# Nanobody variants against acylphosphatase

Target, acylphosphatase: MVCHYLVKGRVQGVGFRWFVHREASAIGLHGWVRNTDDGEVEVVAAGEAEDLAELKEALRKGSRGSRVDAVVEHELVESEGEGLGPFQIEGAW

Starting nanobody (VHH): QVQLVETGGGLVQPGGSLRLSCTASGFTVSSYSMNWVRQAPGKGLEWLSLISARRGKISYADSVKGRFTISRDNAKNTLYLQMNSLQPDDTAVYFCAREFLPKPYYPESELAHWGQGTQVTVSS

Predicted complex (target, then binder):
Amino acid sequence: MVCHYLVKGRVQGVGFRWFVHREASAIGLHGWVRNTDDGEVEVVAAGEAEDLAELKEALRKGSRGSRVDAVVEHELVESEGEGLGPFQIEGAW
Amino acid sequence: QVQLVETGGGLVQPGGSLRLSCTASGFTVSSYSMNWVRQAPGKGLEWLSLISARRGKISYADSVKGRFTISRDNAKNTLYLQMNSLQPDDTAVYFCAREFLPKPYYPESELAHWGQGTQVTVSS
């Protein structure tokens, strides 16, 4: 199962991508997280449904110092999960 | 102080087996996603396997699936990699890592740590 998440709020410059990486890695998900140009955080994650639900709950809570206003979830087709490695942070800092 | 020490490398013939160990100090291995990675001569880092902190979920790179087995012994605070059916292209320095990122993304955290590595050479 592969899901796309868009996290809205005060989520850049507050350690949020590191928080997501730590959570997704601890769960054992594959995928990535990045900052968008619009000030949001984008996540693609692949794993079992219960693991993705755990990640979504973590995204809603957010890191210390963040404010999460919304988490928009879309399920992707399975082919979009091909080639995803261990969970990574895309782009710099 | 966080440390990871890899042992168990050596010279082995093609088709052989080795078991690598990674002993951790300064943290509990079951609290983190633990990884094996390797670097062959003149190449970049290759992620091999992980065991997750939560529920101990295990994954492998396609290049080693079915030949390598990751495990951990929480009482000994030690991570293992059993390597079977070794071939010359498995020759590399093998590292254990707490949380794997191929880029330096940890300016605000001491969570990403690497051992010094152990050499595995597969040669007839």

The starting nanobody's CDR1 and CDR2 meet a target helix around R22, S25 and A26, and basic CDR2 residues reach the acidic target residues E23, E50, D51 and E54. Framework W47 rests on target H30 and P86, while CDR3 covers target W18, H21, P86, I89 and A92. Numbering is sequential along each chain and follows no antibody scheme.

All structures and binding changes here are computed predictions, not measurements. Each variant is built on and compared with the reference, the best design up to that point. Replaced residues belong to the nanobody, and their contact partners to the target.

Variant 1. S33->I + Y106->F. S33 in CDR1 hydrogen-bonds to the backbone of target S25, and Y106 in CDR3 lies against W18. The pair is predicted to be deleterious. No reliable pose emerges. Both replacements remove a hydroxyl, and losing the one that bonds to S25 is a plausible cost.

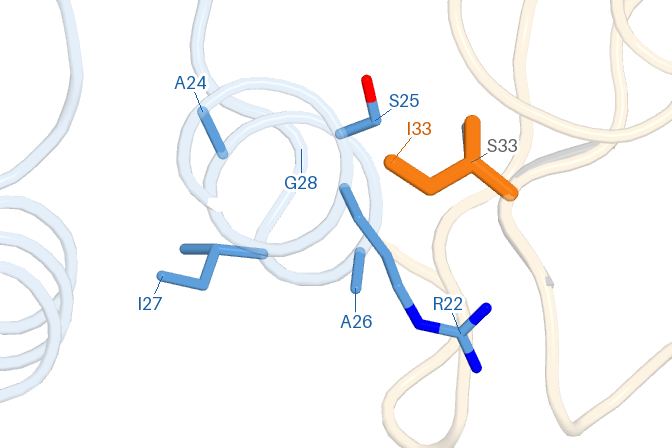
S33->I overlaid on the reference pose near target S25 and A26, with the old side chain gray, the new one orange and target residues blue. Dashes in these pictures mark polar contacts in a single prediction; some don't hold up in repeat predictions, and the text doesn't count them.

Variant 2. E99->N + Y105->D. In CDR3, E99 grazes target H21 and R22, while Y105 packs against I89 and A92. This variant is expected to be a weaker binder. Its placement is uncertain, but aspartate would be a poor substitute for a ring on that nonpolar patch.

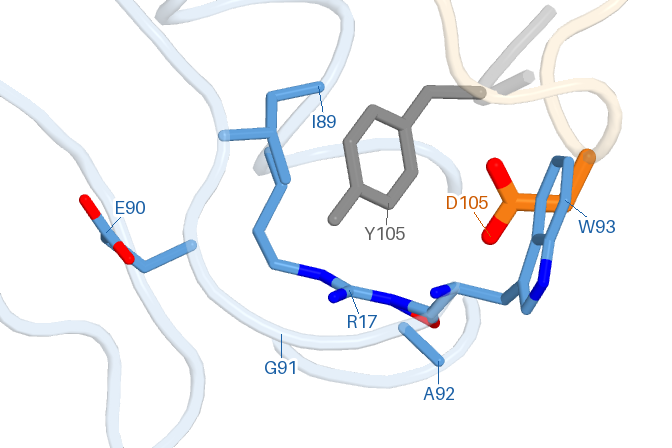
Y105->D overlaid on the reference pose near target I89 and A92.

Variant 3. R54->F. R54 in CDR2 forms salt bridges with target E23 and E54, lies along A26 and I27, and shares a backbone hydrogen bond with A26. The calculation disfavors the replacement. It yields no dependable pose, though phenylalanine's inability to pair with either acid is a likely cause.

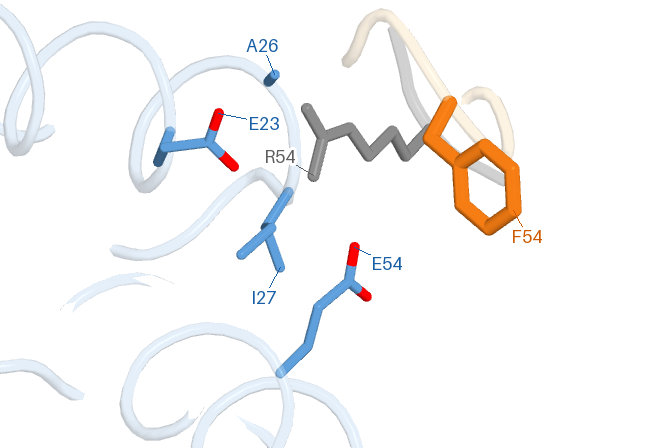
R54->F overlaid on the reference pose among target E23, A26, I27 and E54.

Variant 4. L50->V + F100->V. L50 in CDR2 brushes target G28 and P86. F100 in CDR3 rests on P86 and hydrogen-bonds through its backbone to H21. Binding is predicted to be weaker. The model cannot place this variant with confidence; the shorter side chains may leave P86 poorly covered.

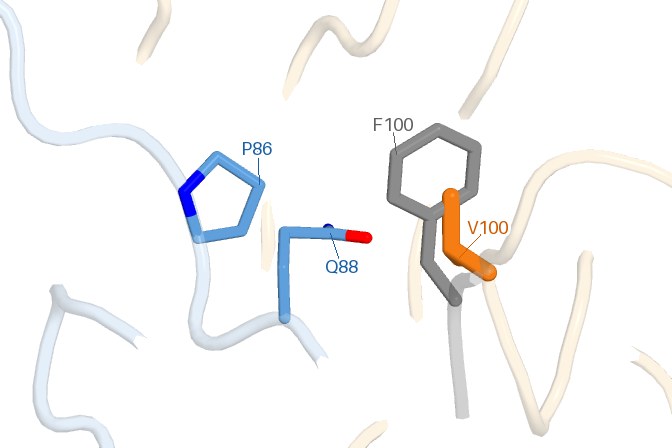
F100->V overlaid on the reference pose beside target P86 and Q88.

Variant 5. S33->T + P102->L. S33 sits against target S25 and bonds to its backbone, whereas P102 in CDR3 has no stable partner. The variant is predicted to bind much more tightly and becomes the reference. T33 keeps the S25 contacts, and the L102 backbone hydrogen-bonds to Q88. Nanobody L101 shifts from I89 to W18, and Y105 leaves A92. Replacing proline frees a backbone NH, which may explain the new bond, but neither replacement is tested alone.

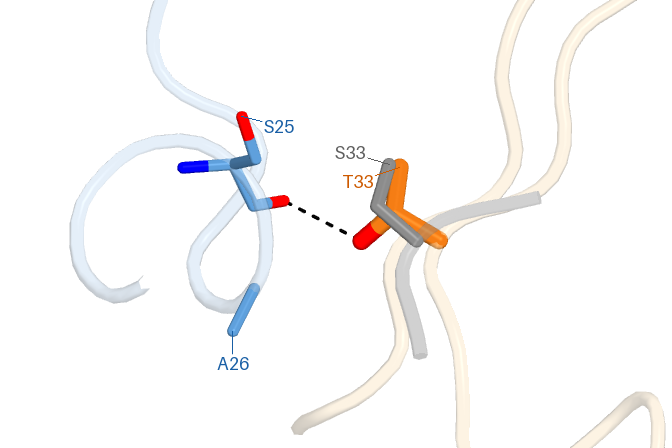
S33->T beside target S25 and A26.

Variant 6. S59->N + E110->D. S59 in CDR2 hydrogen-bonds to target H30, and E110 in CDR3 makes no lasting contact. The combination is predicted to be deleterious. N59 still touches H30 but bonds to the G28 backbone instead, while D110 stays clear of the target. The redirected hydrogen bond seems the likelier cost.

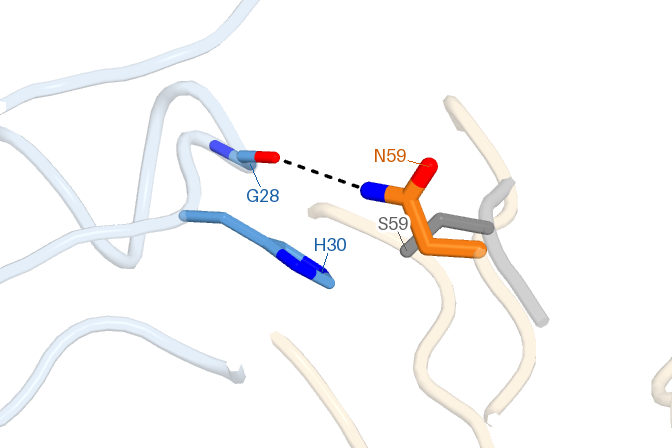
S59->N with target G28 and H30.

Variant 7. K103->N. K103 in CDR3 forms a salt bridge with target E90. The replacement is predicted to be beneficial and is carried forward. N103 hydrogen-bonds to the backbone of I89 and G91. On the nanobody, L101 regains I89 and Y105 regains A92, although K57 stops packing against D51. A short amide probably holds this part of the target more precisely than a flexible lysine does.

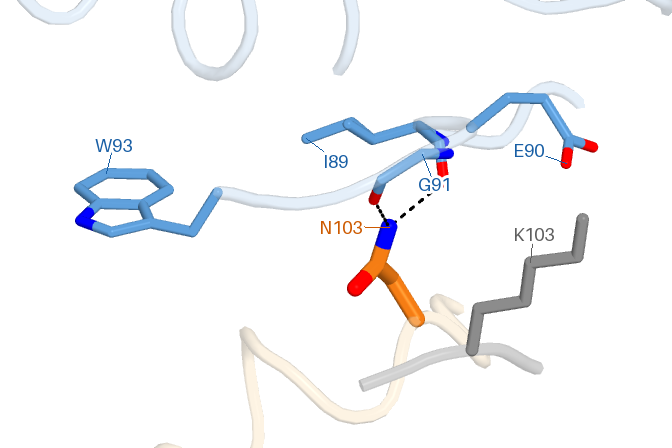
K103->N with target I89, E90 and G91.

Variant 8. K57->N + S59->R. K57 in CDR2 pairs with target E48 and D51, and S59 bonds to H30. A much weaker binder is expected, and no trustworthy pose is found. Asparagine gives up the charge and arginine may be too long for the space beside H30, so either could be responsible.

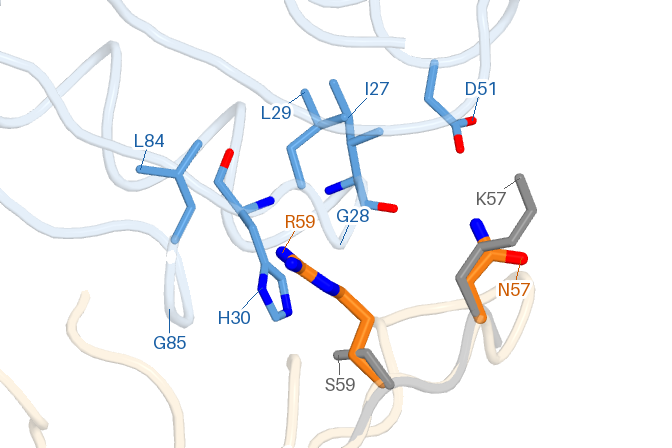
K57->N + S59->R overlaid on the reference pose near target G28, H30 and D51.

Variant 9. L101->I + E110->D. L101 in CDR3 packs against target H21, Q88 and I89, while E110 just reaches W18. The pair is predicted to be neutral, and the reference stays. I101 lies on W18 and H21, and D110 has no steady partner. A similar-sized aliphatic side chain apparently trades one set of contacts for a comparable one.

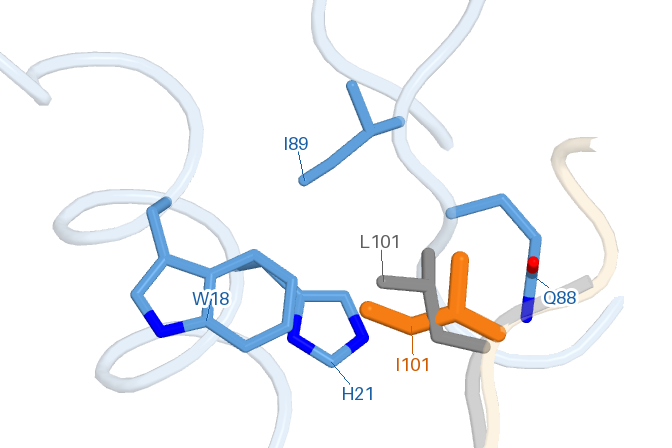
L101->I among target W18, H21, Q88 and I89.

Variant 10. L50->H + K57->A. L50 lightly contacts target G28, H30 and P86, and K57 bridges to E48 and D51. This variant is disfavored by the calculation. H50 settles against G28, but A57 only skims I27. In CDR3, N103 loses its bond to I89 and Y105 loses A92. As in variant 8, the missing lysine charge may contribute.

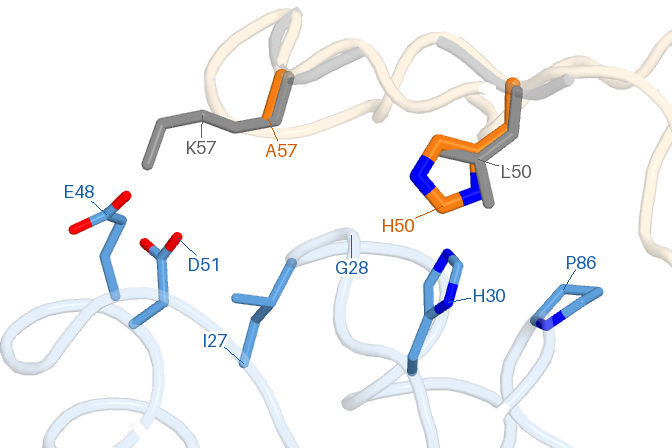
L50->H + K57->A with target I27, G28, E48 and D51.

Variant 11. R54->I + L111->D. R54 engages target E23, E54, A26 and I27, and L111 in CDR3 leans on W18. The variant is predicted to bind far more weakly. I54 holds no stable contact, while D111 forms a salt bridge with R22. Nanobody K57, L102 and S109 gain packing on D51, Q88 and W18, respectively. Given variant 3, losing the arginine probably outweighs these gains.

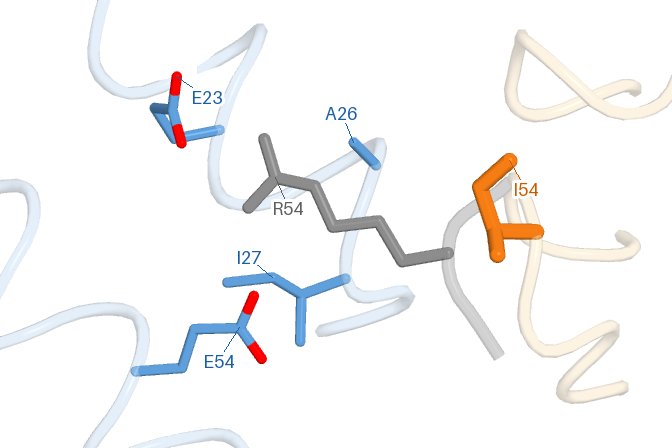
R54->I with target E23, A26, I27 and E54.

Variant 12. Y106->D. In this reference, Y106 packs against target W18, I89 and W93. The replacement is predicted to be strongly deleterious. D106 makes a salt bridge with R17, but nanobody N103 loses its bond to G91 and Y105 comes off A92. An ion pair appears to be poor compensation for a ring seated among large nonpolar side chains.

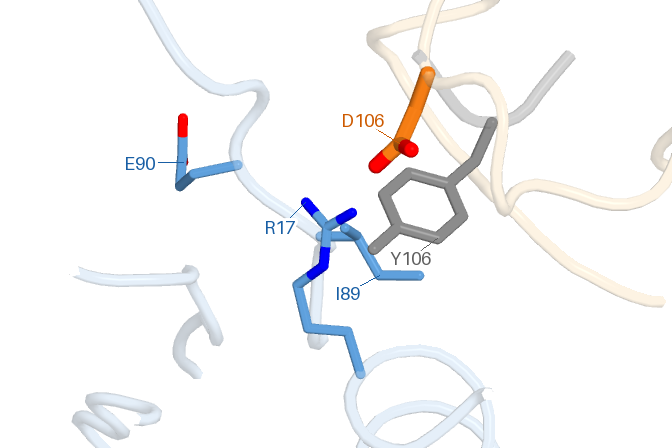
Y106->D near target R17, I89 and E90, with the reference nanobody overlaid on the variant's pose.

Variant 13. L102->Y. L102 contacts target Q88 through a backbone hydrogen bond. The calculation strongly disfavors this variant. Y102 keeps that bond and nanobody R55 gains a salt bridge with E50, but N103 loses its bond to I89 and Y105 loses A92. The larger ring may disturb CDR3, although these small changes do not explain the size of the drop.

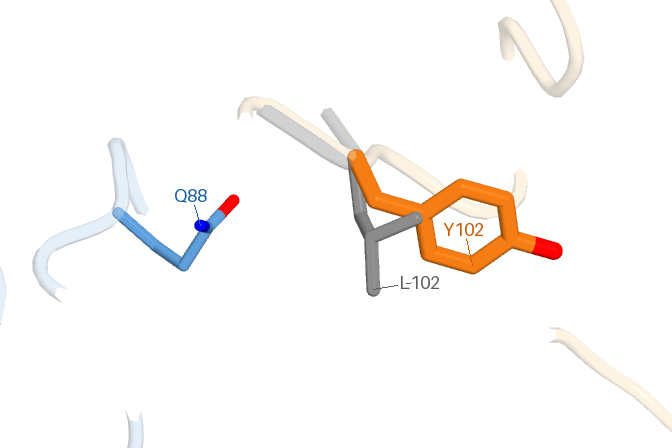
L102->Y beside target Q88.

Variant 14. R55->N. R55 in CDR2 forms salt bridges with target D51 and E54. Weaker binding is predicted. N55 has no persistent contact, presumably because it lacks both the reach and the charge to engage this acidic helix.

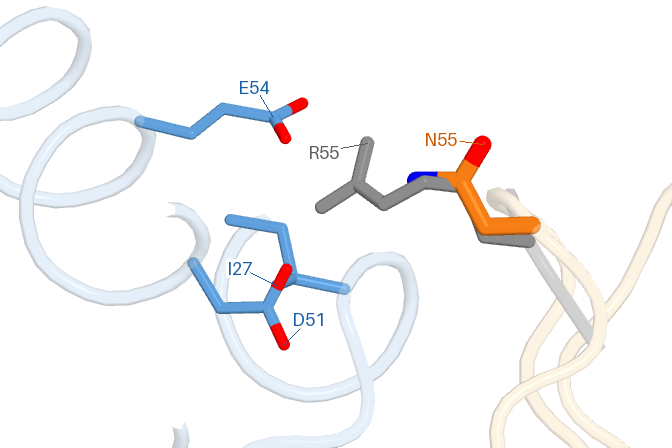
R55->N with target I27, D51 and E54.

Variant 15. F100->Y + L111->D. F100 rests on target P86 with its backbone bonded to Q88, and L111 touches W18. The variant is expected to be a stronger binder and becomes the reference. Y100 keeps both contacts, adding packing on Q88 and a backbone bond to H21, while D111 only grazes R22. Elsewhere on the nanobody, K57 pairs with E50, E99 meets H21, Y106 meets R17 and L101 leaves Q88. The contacts point toward the tyrosine, but its effect is not isolated.

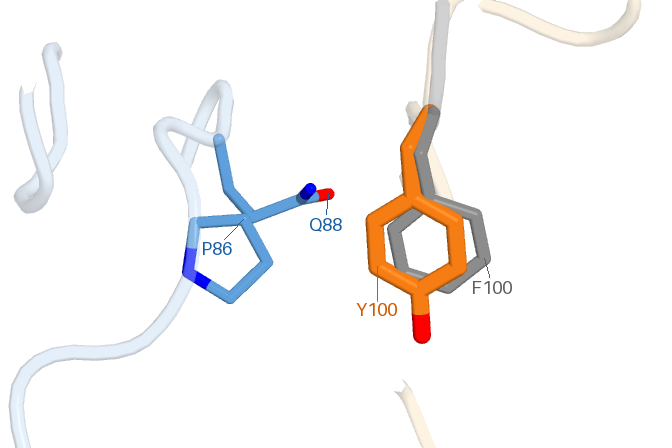
F100->Y beside target P86 and Q88.

Variant 16. S52->K + S109->H. S52 in CDR2 sits at the edge of contact with target S25 through G28, and S109 in CDR3 lies against W18. Together the replacements are predicted to be strongly deleterious. The pose is unresolved, but lysine may not fit so close to the end of the target helix.

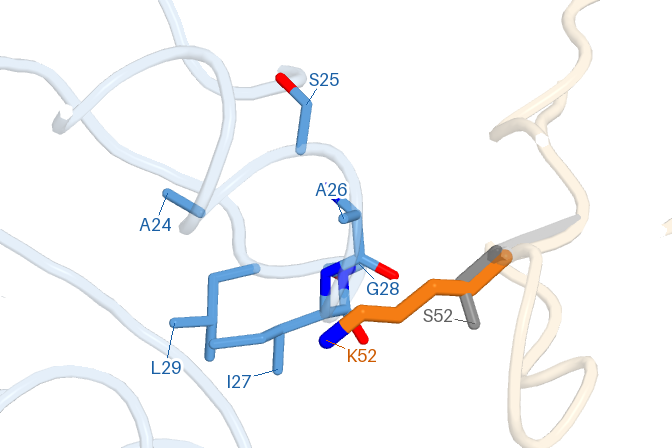
S52->K overlaid on the reference pose along target A24 through L29.

Variant 17. S52->W. The same serine, lightly touching target S25 through G28, is now replaced alone. Binding is predicted to be much weaker, again without a reliable pose. Crowding would fit both variants at this position, suggesting that a residue with little contact can still have little room.

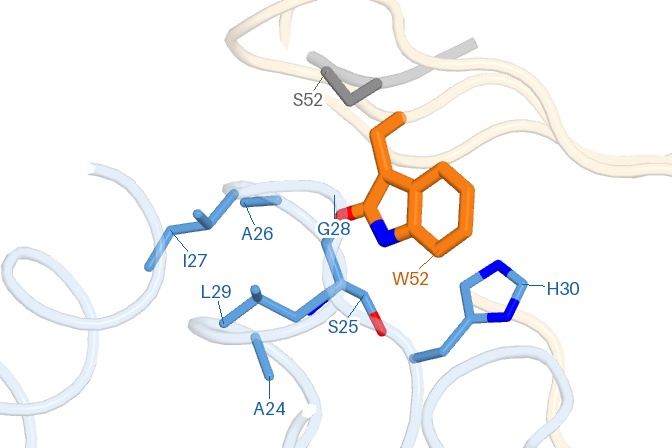
S52->W along target A24 through H30.

Variant 18. L101->F + Y106->R. L101 packs against target W18, H21 and I89. Y106 hydrogen-bonds to R17 and lies against R17, I89 and W93. A weaker binder is expected. F101 keeps the leucine's partners, whereas R106 merely brushes W18. Lost ring packing, perhaps with repulsion from R17, is the likelier cause and agrees with variant 12.

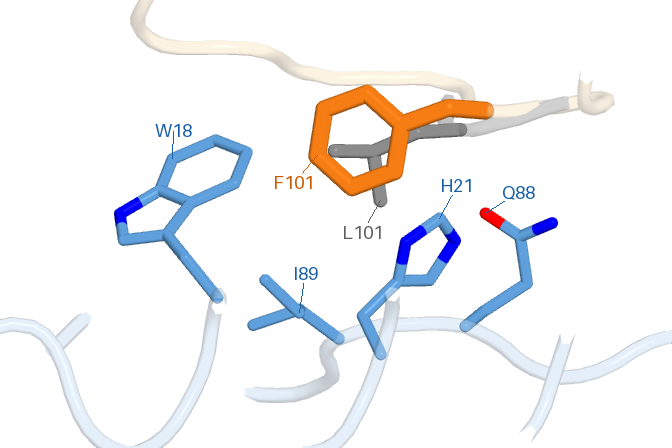
L101->F among target W18, H21, Q88 and I89.

The best design overall is variant 15, which carries S33->T + F100->Y + P102->L + K103->N + L111->D. Its interface is modelled with confidence, and it is predicted to bind much more tightly than the starting nanobody.

Final sequence: QVQLVETGGGLVQPGGSLRLSCTASGFTVSSYTMNWVRQAPGKGLEWLSLISARRGKISYADSVKGRFTISRDNAKNTLYLQMNSLQPDDTAVYFCAREYLLNPYYPESEDAHWGQGTQVTVSS

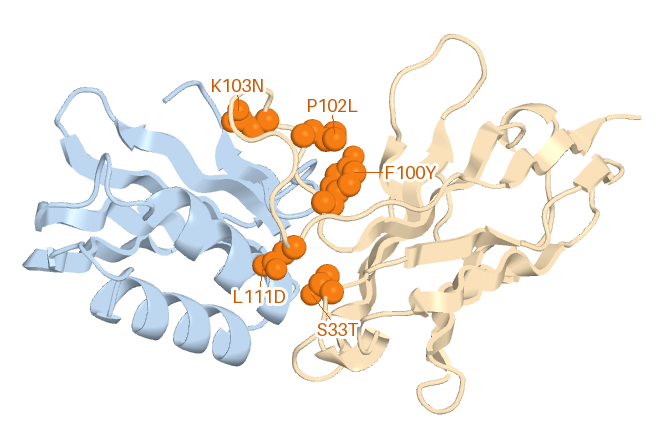
The final complex, with the target pale blue, the nanobody pale orange and side chains that differ from the start as orange spheres.

Against this target, the predictions favor a positively charged CDR2, with R54, R55 and K57 facing target E23, E48, E50, D51 and E54. Single replacements support both arginines, while the case for K57 rests on paired ones. Nearby, small polar side chains are preferred: T33 bonding to the target S25 backbone, S59 bonding to H30, and S52 fitting beside the helix end. Framework W47 covers target H30 and P86 but is never varied.

In CDR3, the predictions favor aromatic rings at 100, against target P86 and Q88, and at 106, against R17, I89 and W93, and probably at 105 over A92. Leucine or isoleucine appears to suit 101. Leucine at 102 and asparagine at 103 supply hydrogen bonds along target Q88 to G91, the first from its backbone and the second from its side chain. The calculation disfavors bulk at nanobody position 52, tyrosine at 102, removal of the CDR2 charges, and charged residues in place of the CDR3 tyrosines, even where a new salt bridge forms.